# A nanobody interface on an Aha1-like domain

A tryptophan flanked by two acidic residues marked this site, lying in a loop next to a helix that carried further negative charges. The target was the Activator of Hsp90 ATPase homologue 1/2-like C-terminal domain-containing protein from Amycolatopsis, and the binder was a 125-residue nanobody. All structures and binding effects described here were computed predictions, and none came from experiment.

Target sequence: MPHVLGDAWDFLVGRDGVQIWLGPGTELPREGGVSYETANGTTGKVDRFTPREAVRLTWRPKDWEHDSTVQLTVSAAGQKTVVKFEQDRLADADERAEQRAYWTDVIEHLTAALAER

Starting nanobody: QVQLQESGGGLVQAGGSLRLSCAASGRTLSTLLMGWFRKAPGKEREFVAAIKLVGGTTYYADSVKGRFAFSRDNAKNTVYLQMNSLKPEDTAVYYCVAADLQRRRLVKPEDAAYWGQGTQVTVSS

Backbone model:
Amino acid sequence: MPHVLGDAWDFLVGRDGVQIWLGPGTELPREGGVSYETANGTTGKVDRFTPREAVRLTWRPKDWEHDSTVQLTVSAAGQKTVVKFEQDRLADADERAEQRAYWTDVIEHLTAALAER
Amino acid sequence: QVQLQESGGGLVQAGGSLRLSCAASGRTLSTLLMGWFRKAPGKEREFVAAIKLVGGTTYYADSVKGRFAFSRDNAKNTVYLQMNSLKPEDTAVYYCVAADLQRRRLVKPEDAAYWGQGTQVTVSS
Repeated sequence: MPHVLGDAWDFLVGRDGVQIWLGPGTELPREGGVSYETANGTTGKVDRFTPREAVRLTWRPKDWEHDSTVQLTVSAAGQKTVVKFEQDRLADADERAEQRAYWTDVIEHLTAALAER
Repeated sequence: QVQLQESGGGLVQAGGSLRLSCAASGRTLSTLLMGWFRKAPGKEREFVAAIKLVGGTTYYADSVKGRFAFSRDNAKNTVYLQMNSLKPEDTAVYYCVAADLQRRRLVKPEDAAYWGQGTQVTVSS
């Protein structure tokens, strides 16, 4: 992302960013152990929240038969910010490929939305 | 949100073919689950077919298996339903639909978050 880390982080964990990567109608909990549910039925619990560094949470969209773990991390690269989504506990290679495509699309949308600010 | 626009309906004789298309716009993802439902007079809306855009996995109702086939334009969020060997029983309004993000089912009308306006397919004997 062509933005400094503080601005990118504030966007990613704020309402506008959260509705893109986590889901609509929720605020991201800023504390470990706190549960969330999005308006479209994704549920989970924040495992760890480290400001300007990372958030790790469980992530189960509606109709999924299992939980997964998502970790969002940010790091500085000069005047830009590297944003990384990692997802664990996926069932098989097909699901891993699907989620790779999903997070690629999400990053593209996040980048476009931040650029419009 | 996602907007869906159908085209390709019309009148065809039994045994004929039509190709429906559906273009998706707005906030779309390569992981979108898209499909078709149809409504015939006096009947409930019924599932026809669905495709998972990533990977290209397709699903068909038993009544259309072997006669209908999906394809897509990878450069655009557009899917096509090729309908062959059409029967009078296929006469209906066909709706393009899409599931909400990350949903894995599109077999009941309530599974669809987005609906097109519909396109009429009429099969004469």

Numbering ran sequentially along each chain, without an antibody scheme. In the starting model, the binder's CDR1 and CDR2 lay along the target helix between Glu98 and His109, while CDR3 spanned that helix and the loop holding target Trp64. Each mutant was made from, and compared with, the best design so far, called the baseline.

## The charged side chains of the loop and helix

Binding was evaluated for R103I, which was predicted to hurt it severely. Binder Arg103 in CDR3 had rested against target Lys62 and Asp63, forming a salt bridge with the aspartate. The mutant could not be placed reliably on the target, plausibly because isoleucine offered neither the charge nor the reach for that pairing.

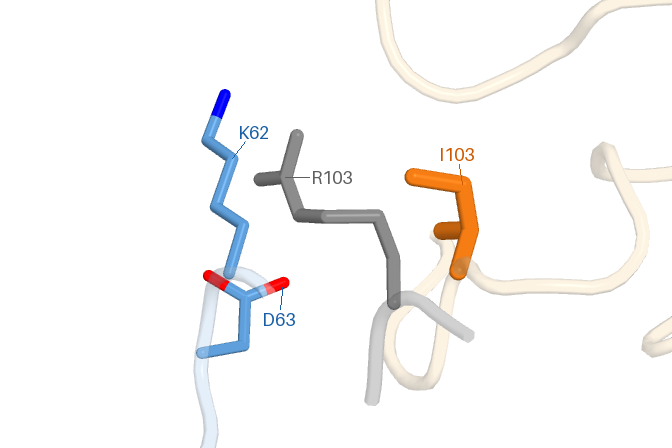
R103I beside target Lys62 and Asp63, with the old side chain in gray, the new one in orange and target residues in blue. Only one of the repeated predictions is pictured each time, with dashes for its possible hydrogen bonds; the description keeps to bonds found in a majority of the models.

R104Y, compared with the baseline, produced far looser predicted binding. Binder Arg104 had lain against target Trp64 and paired its charge with Glu95 on the helix. Tyrosine could in principle stack on a tryptophan but could not replace the salt bridge, which may explain why no dependable complex emerged.

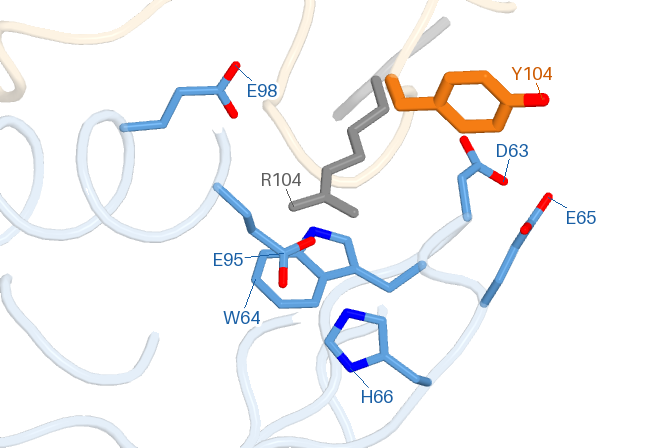
R104Y laid onto the baseline pose, near target Trp64, Glu95 and Glu98.

For the S30D mutant, the predicted affinity declined sharply. Binder Ser30 in CDR1 had hydrogen-bonded to target Asp105 through both backbone and side chain. Aspartate removed the hydroxyl donor and would have set one carboxylate against another, a likely reason the binding mode became uncertain.

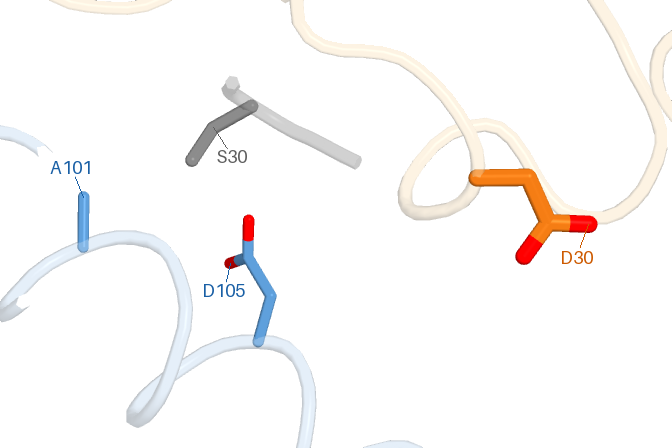
S30D laid onto the baseline pose, with target Ala101 and Asp105.

Binding was evaluated for K52R/Q102S, which hurt it badly in the model. Binder Lys52 had formed a salt bridge with target Glu98, while binder Gln102 had nestled among target Trp59, Pro61 and Tyr102, with a backbone hydrogen bond to Trp64. Serine may have underfilled that niche, or arginine may have fitted poorly. With no trustworthy pose, the two effects could not be separated.

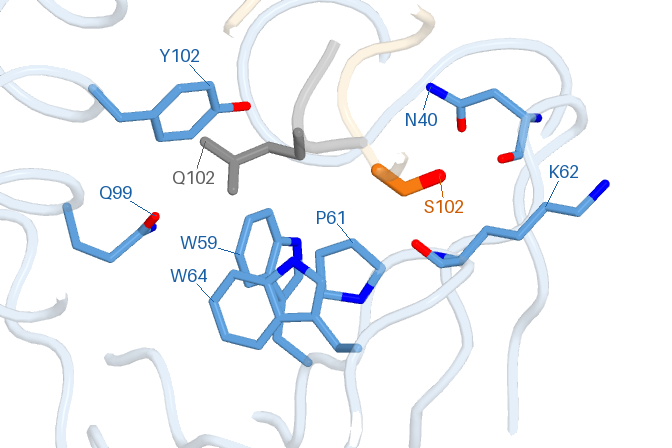
Q102S laid onto the baseline pose, among target Trp59, Pro61, Trp64 and Tyr102.

D100E/R104Y produced much weaker computed binding than the baseline. Binder Asp100 had only grazed target Asn40, whereas binder Arg104 had engaged target Trp64 and Glu95. The mutant's placement was unresolved, and since R104Y alone had been very damaging, little could be learned about the longer acid at position 100.

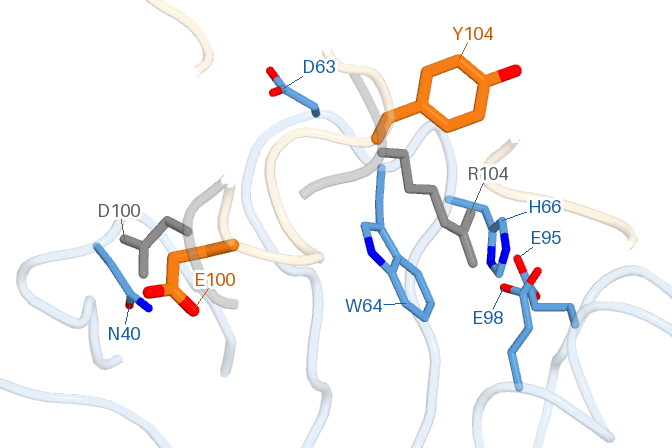
D100E/R104Y laid onto the baseline pose, with target Asn40, Trp64 and Glu95.

For R103G/R104K, the modelled affinity fell steeply. Glycine removed the binder side chain that had paired with target Asp63 and probably made CDR3 more flexible. Lysine kept a positive charge for target Glu95 but lacked arginine's flat guanidinium group, a good partner for target Trp64. That charge was not enough to preserve a clear pose, though neither edit could be blamed individually.

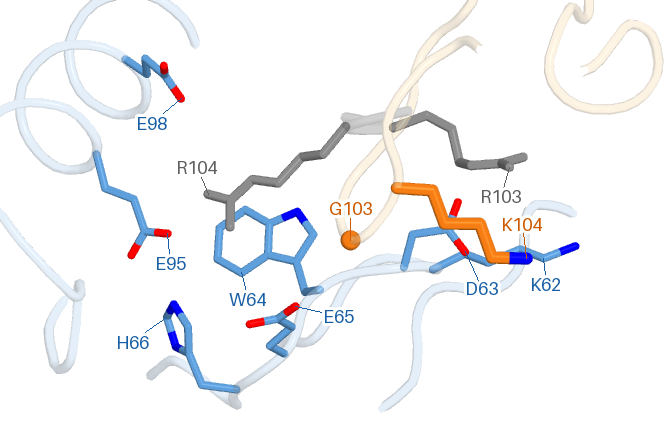
R103G/R104K laid onto the baseline pose, near target Lys62, Asp63, Trp64 and Glu95.

Binding was evaluated for R103A/R104Y, which was predicted to weaken it greatly. The binder gave up the charges that had met target Asp63 and Glu95, and no convincing arrangement was found. This fitted a need for basic residues here, although the presence of R104Y obscured any cost of the alanine.

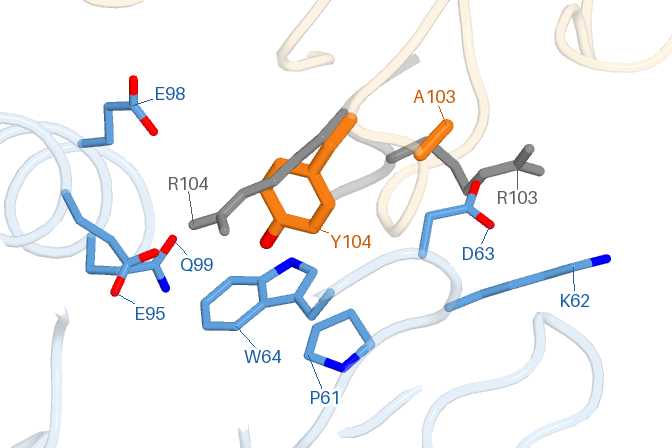
R103A/R104Y laid onto the baseline pose, with target Asp63, Trp64 and Glu95.

## The helix face around target Glu98 and Tyr102

V54S, set against the baseline, produced far looser predicted binding. Binder Val54 in CDR2 had leaned on target Glu98, and the serine mutant had no well-defined position on the target. Because glutamate has a nonpolar stem beneath its charged tip, a small hydroxyl side chain may have covered it less well than valine's methyl groups.

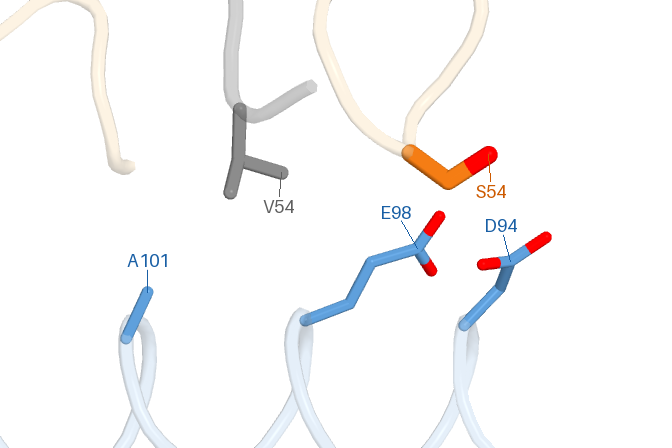
V54S laid onto the baseline pose, beside target Asp94, Glu98 and Ala101.

For the T31I/Q102N mutant, the computed affinity declined. Binder Thr31 had touched target Ala101 and Tyr102, and binder Gln102 had met the same tyrosine along with target Trp59 and Pro61. One edit added nonpolar bulk and the other shortened an amide side chain, but the resulting model was too uncertain to show which mattered.

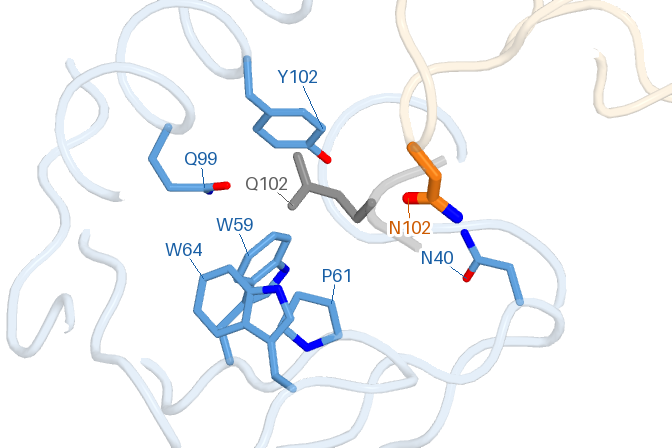
Q102N among target Trp59, Pro61, Trp64, Gln99 and Tyr102.

Binding was evaluated for V54N, which hurt it heavily in the prediction. Asparagine was closer in size than serine to the binder valine that had rested on target Glu98, yet it too gave no reliable complex. Together, these polar replacements suggested that position 54 needed nonpolar or branched character. The starting design remained the baseline.

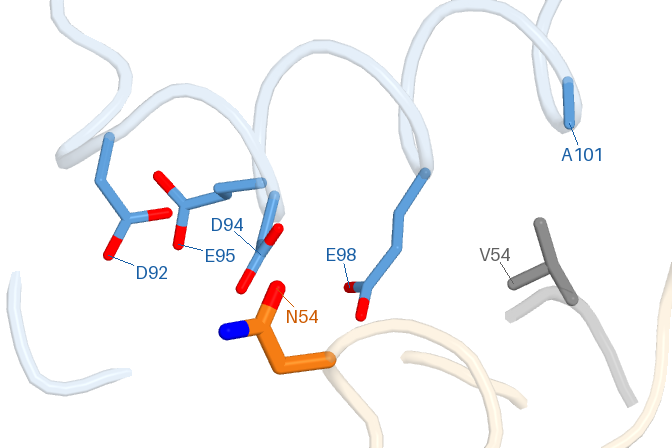
V54N laid onto the baseline pose, near target Asp94, Glu95, Glu98 and Ala101.

## The target loops and the niche beside Trp59

R105K, compared with the baseline, produced tighter predicted binding and was carried forward. Binder Arg105 had formed a salt bridge with target Glu65. Lys105 instead settled against target Asp63 and made a backbone hydrogen bond to it. The edit preserved the positive charge, so the gain may have come from seating CDR3 more snugly against the loop.

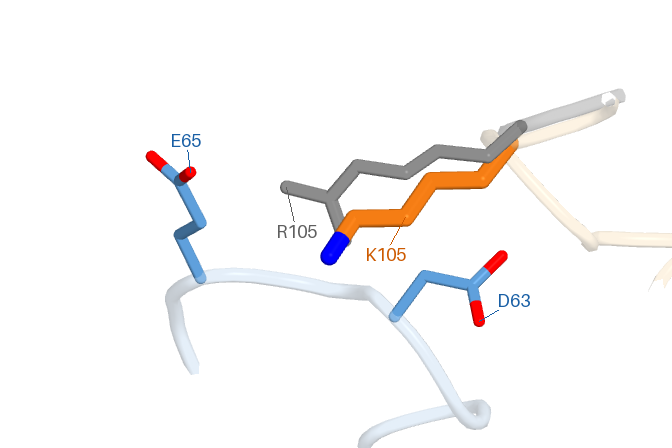
R105K with target Asp63 and Glu65.

For the D100F mutant, the predicted affinity dropped sharply. In the new baseline, binder Asp100 hydrogen-bonded to target Asn40. A phenyl ring could not accept that bond and would have brought considerable bulk to a polar spot. Either effect could account for the failure to find a credible pose.

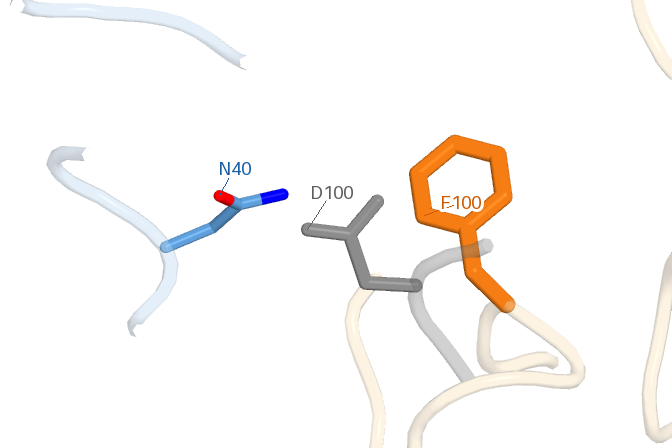
D100F laid onto the baseline pose, beside target Asn40.

Binding was evaluated for Q102N alone, which was predicted to help it and joined R105K in the baseline. Binder Asn102 kept the packing against target Trp59, Pro61 and Tyr102 and the backbone hydrogen bond to Trp64, but lost a hydrogen bond that glutamine had made to target Gln99. The contacts therefore did not explain the gain, although a shorter side chain might have been easier to hold still in the niche.

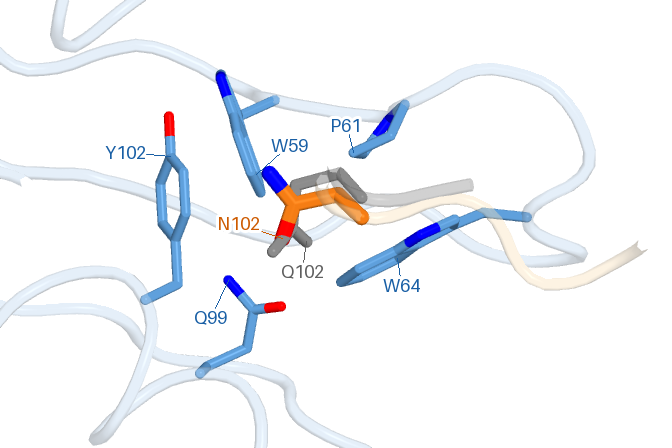
Q102N surrounded by target Trp59, Pro61, Trp64, Gln99 and Tyr102.

## The target helices and the rim of the site

T31I alone produced looser modelled binding than the baseline. Binder Thr31 had rested on target Ala101 and Tyr102, whereas Ile31 made no lasting contact, even as binder Leu29 gained packing against target Asp105. The larger, wholly nonpolar side chain may have disturbed the seating of CDR1. This also made T31I the likelier culprit in T31I/Q102N, though that pair had been tried on an earlier baseline.

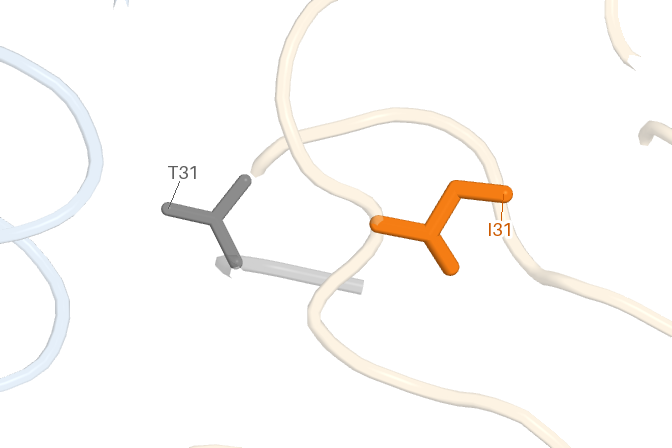
T31I with the earlier binder laid onto the new pose and no target residue near enough to draw.

For the L32N/L101R mutant, the predicted affinity improved, and both edits were kept. Binder Arg101 retained leucine's packing against target Tyr102 and added hydrogen bonds to the backbone of target Gln19 and Ile20. Binder Asn32 merely brushed target Glu98, where Leu32 had made no consistent contact, and binder Thr31 came away from target Ala101 and Tyr102. Arginine's long stem and hydrogen-donating tip offered the more obvious explanation, but neither edit was tested alone.

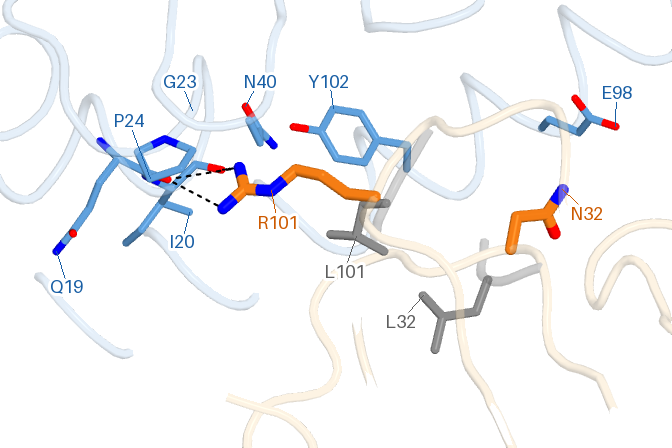
L32N/L101R with target Gln19, Ile20, Glu98 and Tyr102.

Binding was evaluated for T31I/K52R, which hurt it in the model. Binder Arg52 kept the salt bridge to target Glu98 but lost lysine's packing there, and position 31 had no stable contact before or after. The pose shifted, breaking hydrogen bonds from binder Ser30 to target Asp105 and from binder Asp100 to target Asn40, while binder Val54 traded target Ala97 for Asp94. A new salt bridge from binder Arg27 to target Asp105 and closer packing of binder Asn32 on target Glu98 apparently did not compensate. Since T31I had been unfavorable alone, the share due to K52R stayed unclear.

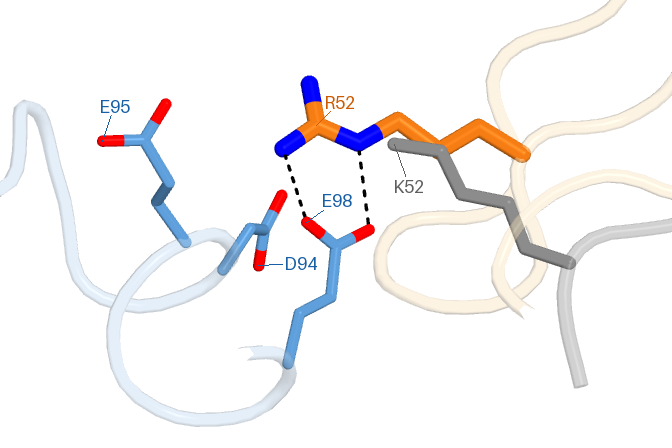
K52R near target Asp94, Glu95 and Glu98.

A99Q, compared with the baseline, produced weaker predicted binding. Binder Ala99 had made no persistent contact, and glutamine only just reached target Asp63. That did not explain the loss, though the extra bulk might have altered the shape of CDR3.

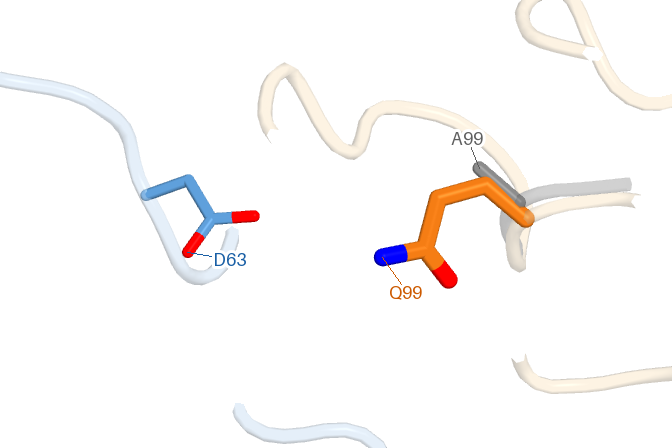
A99Q beside target Asp63.

For the V54I/G55T mutant, the computed affinity held roughly steady, and the baseline was retained. Binder Ile54 kept valine's contacts with target Ala97 and Glu98 and extended to Ala101. Binder Thr55 met target Asp94 and Glu98, where glycine had made no regular contact. Meanwhile, binder Arg103 exchanged its salt bridge with target Asp63 for a hydrogen bond to the backbone of target Asn40, which may have offset the added packing.

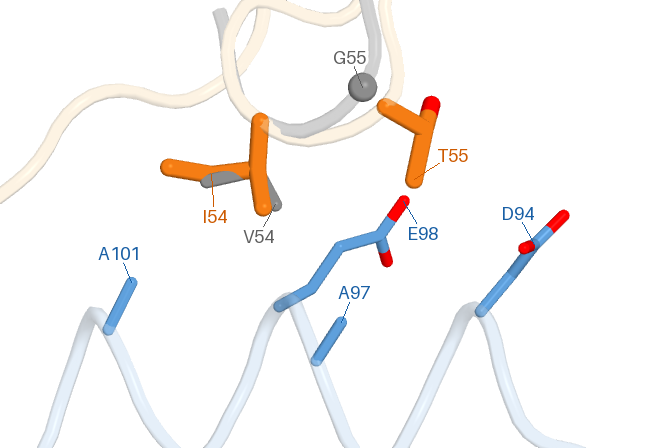
V54I/G55T with target Asp94, Ala97, Glu98 and Ala101.

## The interface as a whole

The best design carried L32N/L101R/Q102N/R105K. It was predicted to bind far better than the starting nanobody, and its interface was modelled with confidence.

Final nanobody: QVQLQESGGGLVQAGGSLRLSCAASGRTLSTNLMGWFRKAPGKEREFVAAIKLVGGTTYYADSVKGRFAFSRDNAKNTVYLQMNSLKPEDTAVYYCVAADRNRRKLVKPEDAAYWGQGTQVTVSS

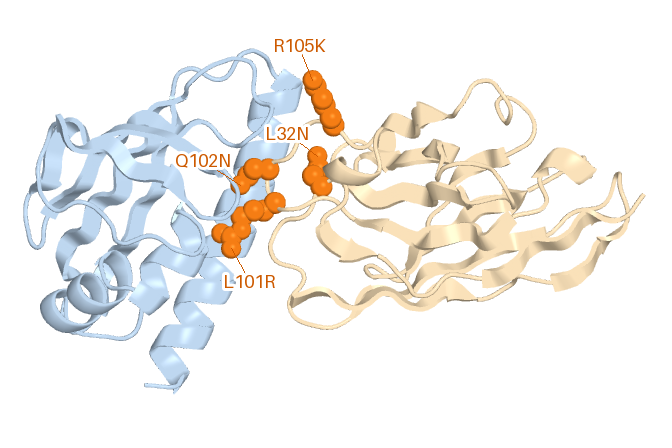
The whole final complex, with the target in pale blue, the binder in pale orange and the side chains that differ from the start as orange spheres.

The predictions favored a basic CDR3 joining the target's Trp64 loop to its helices. Binder Arg103 paired with target Asp63 despite the nearby like charge of target Lys62. Binder Arg104 lay against target Trp64 and formed salt bridges with Glu95 and Glu98. Lysine was preferred to arginine at binder position 105, and asparagine to glutamine at 102, in the niche formed by target Trp59, Pro61 and Tyr102. Binder Asp100 supplied a small polar partner for target Asn40, and binder Arg101, favored together with Asn32, reached the backbone of target Gln19 and Ile20.

Along the main helix, the models favored a small hydroxyl at binder position 30 for target Asp105 and a branched nonpolar residue at binder position 54 for target Ala97 and Glu98. Binder Lys52 kept its salt bridge to target Glu98, and binder Leu29, never edited, covered target Ile20, Asp105, Val106 and His109.

The predictions argued against removing the binder's positive charge at 103 or 104, placing an acid at 30 or a small polar residue at 54, and introducing isoleucine at 31, glutamine at 99 or phenylalanine at 100.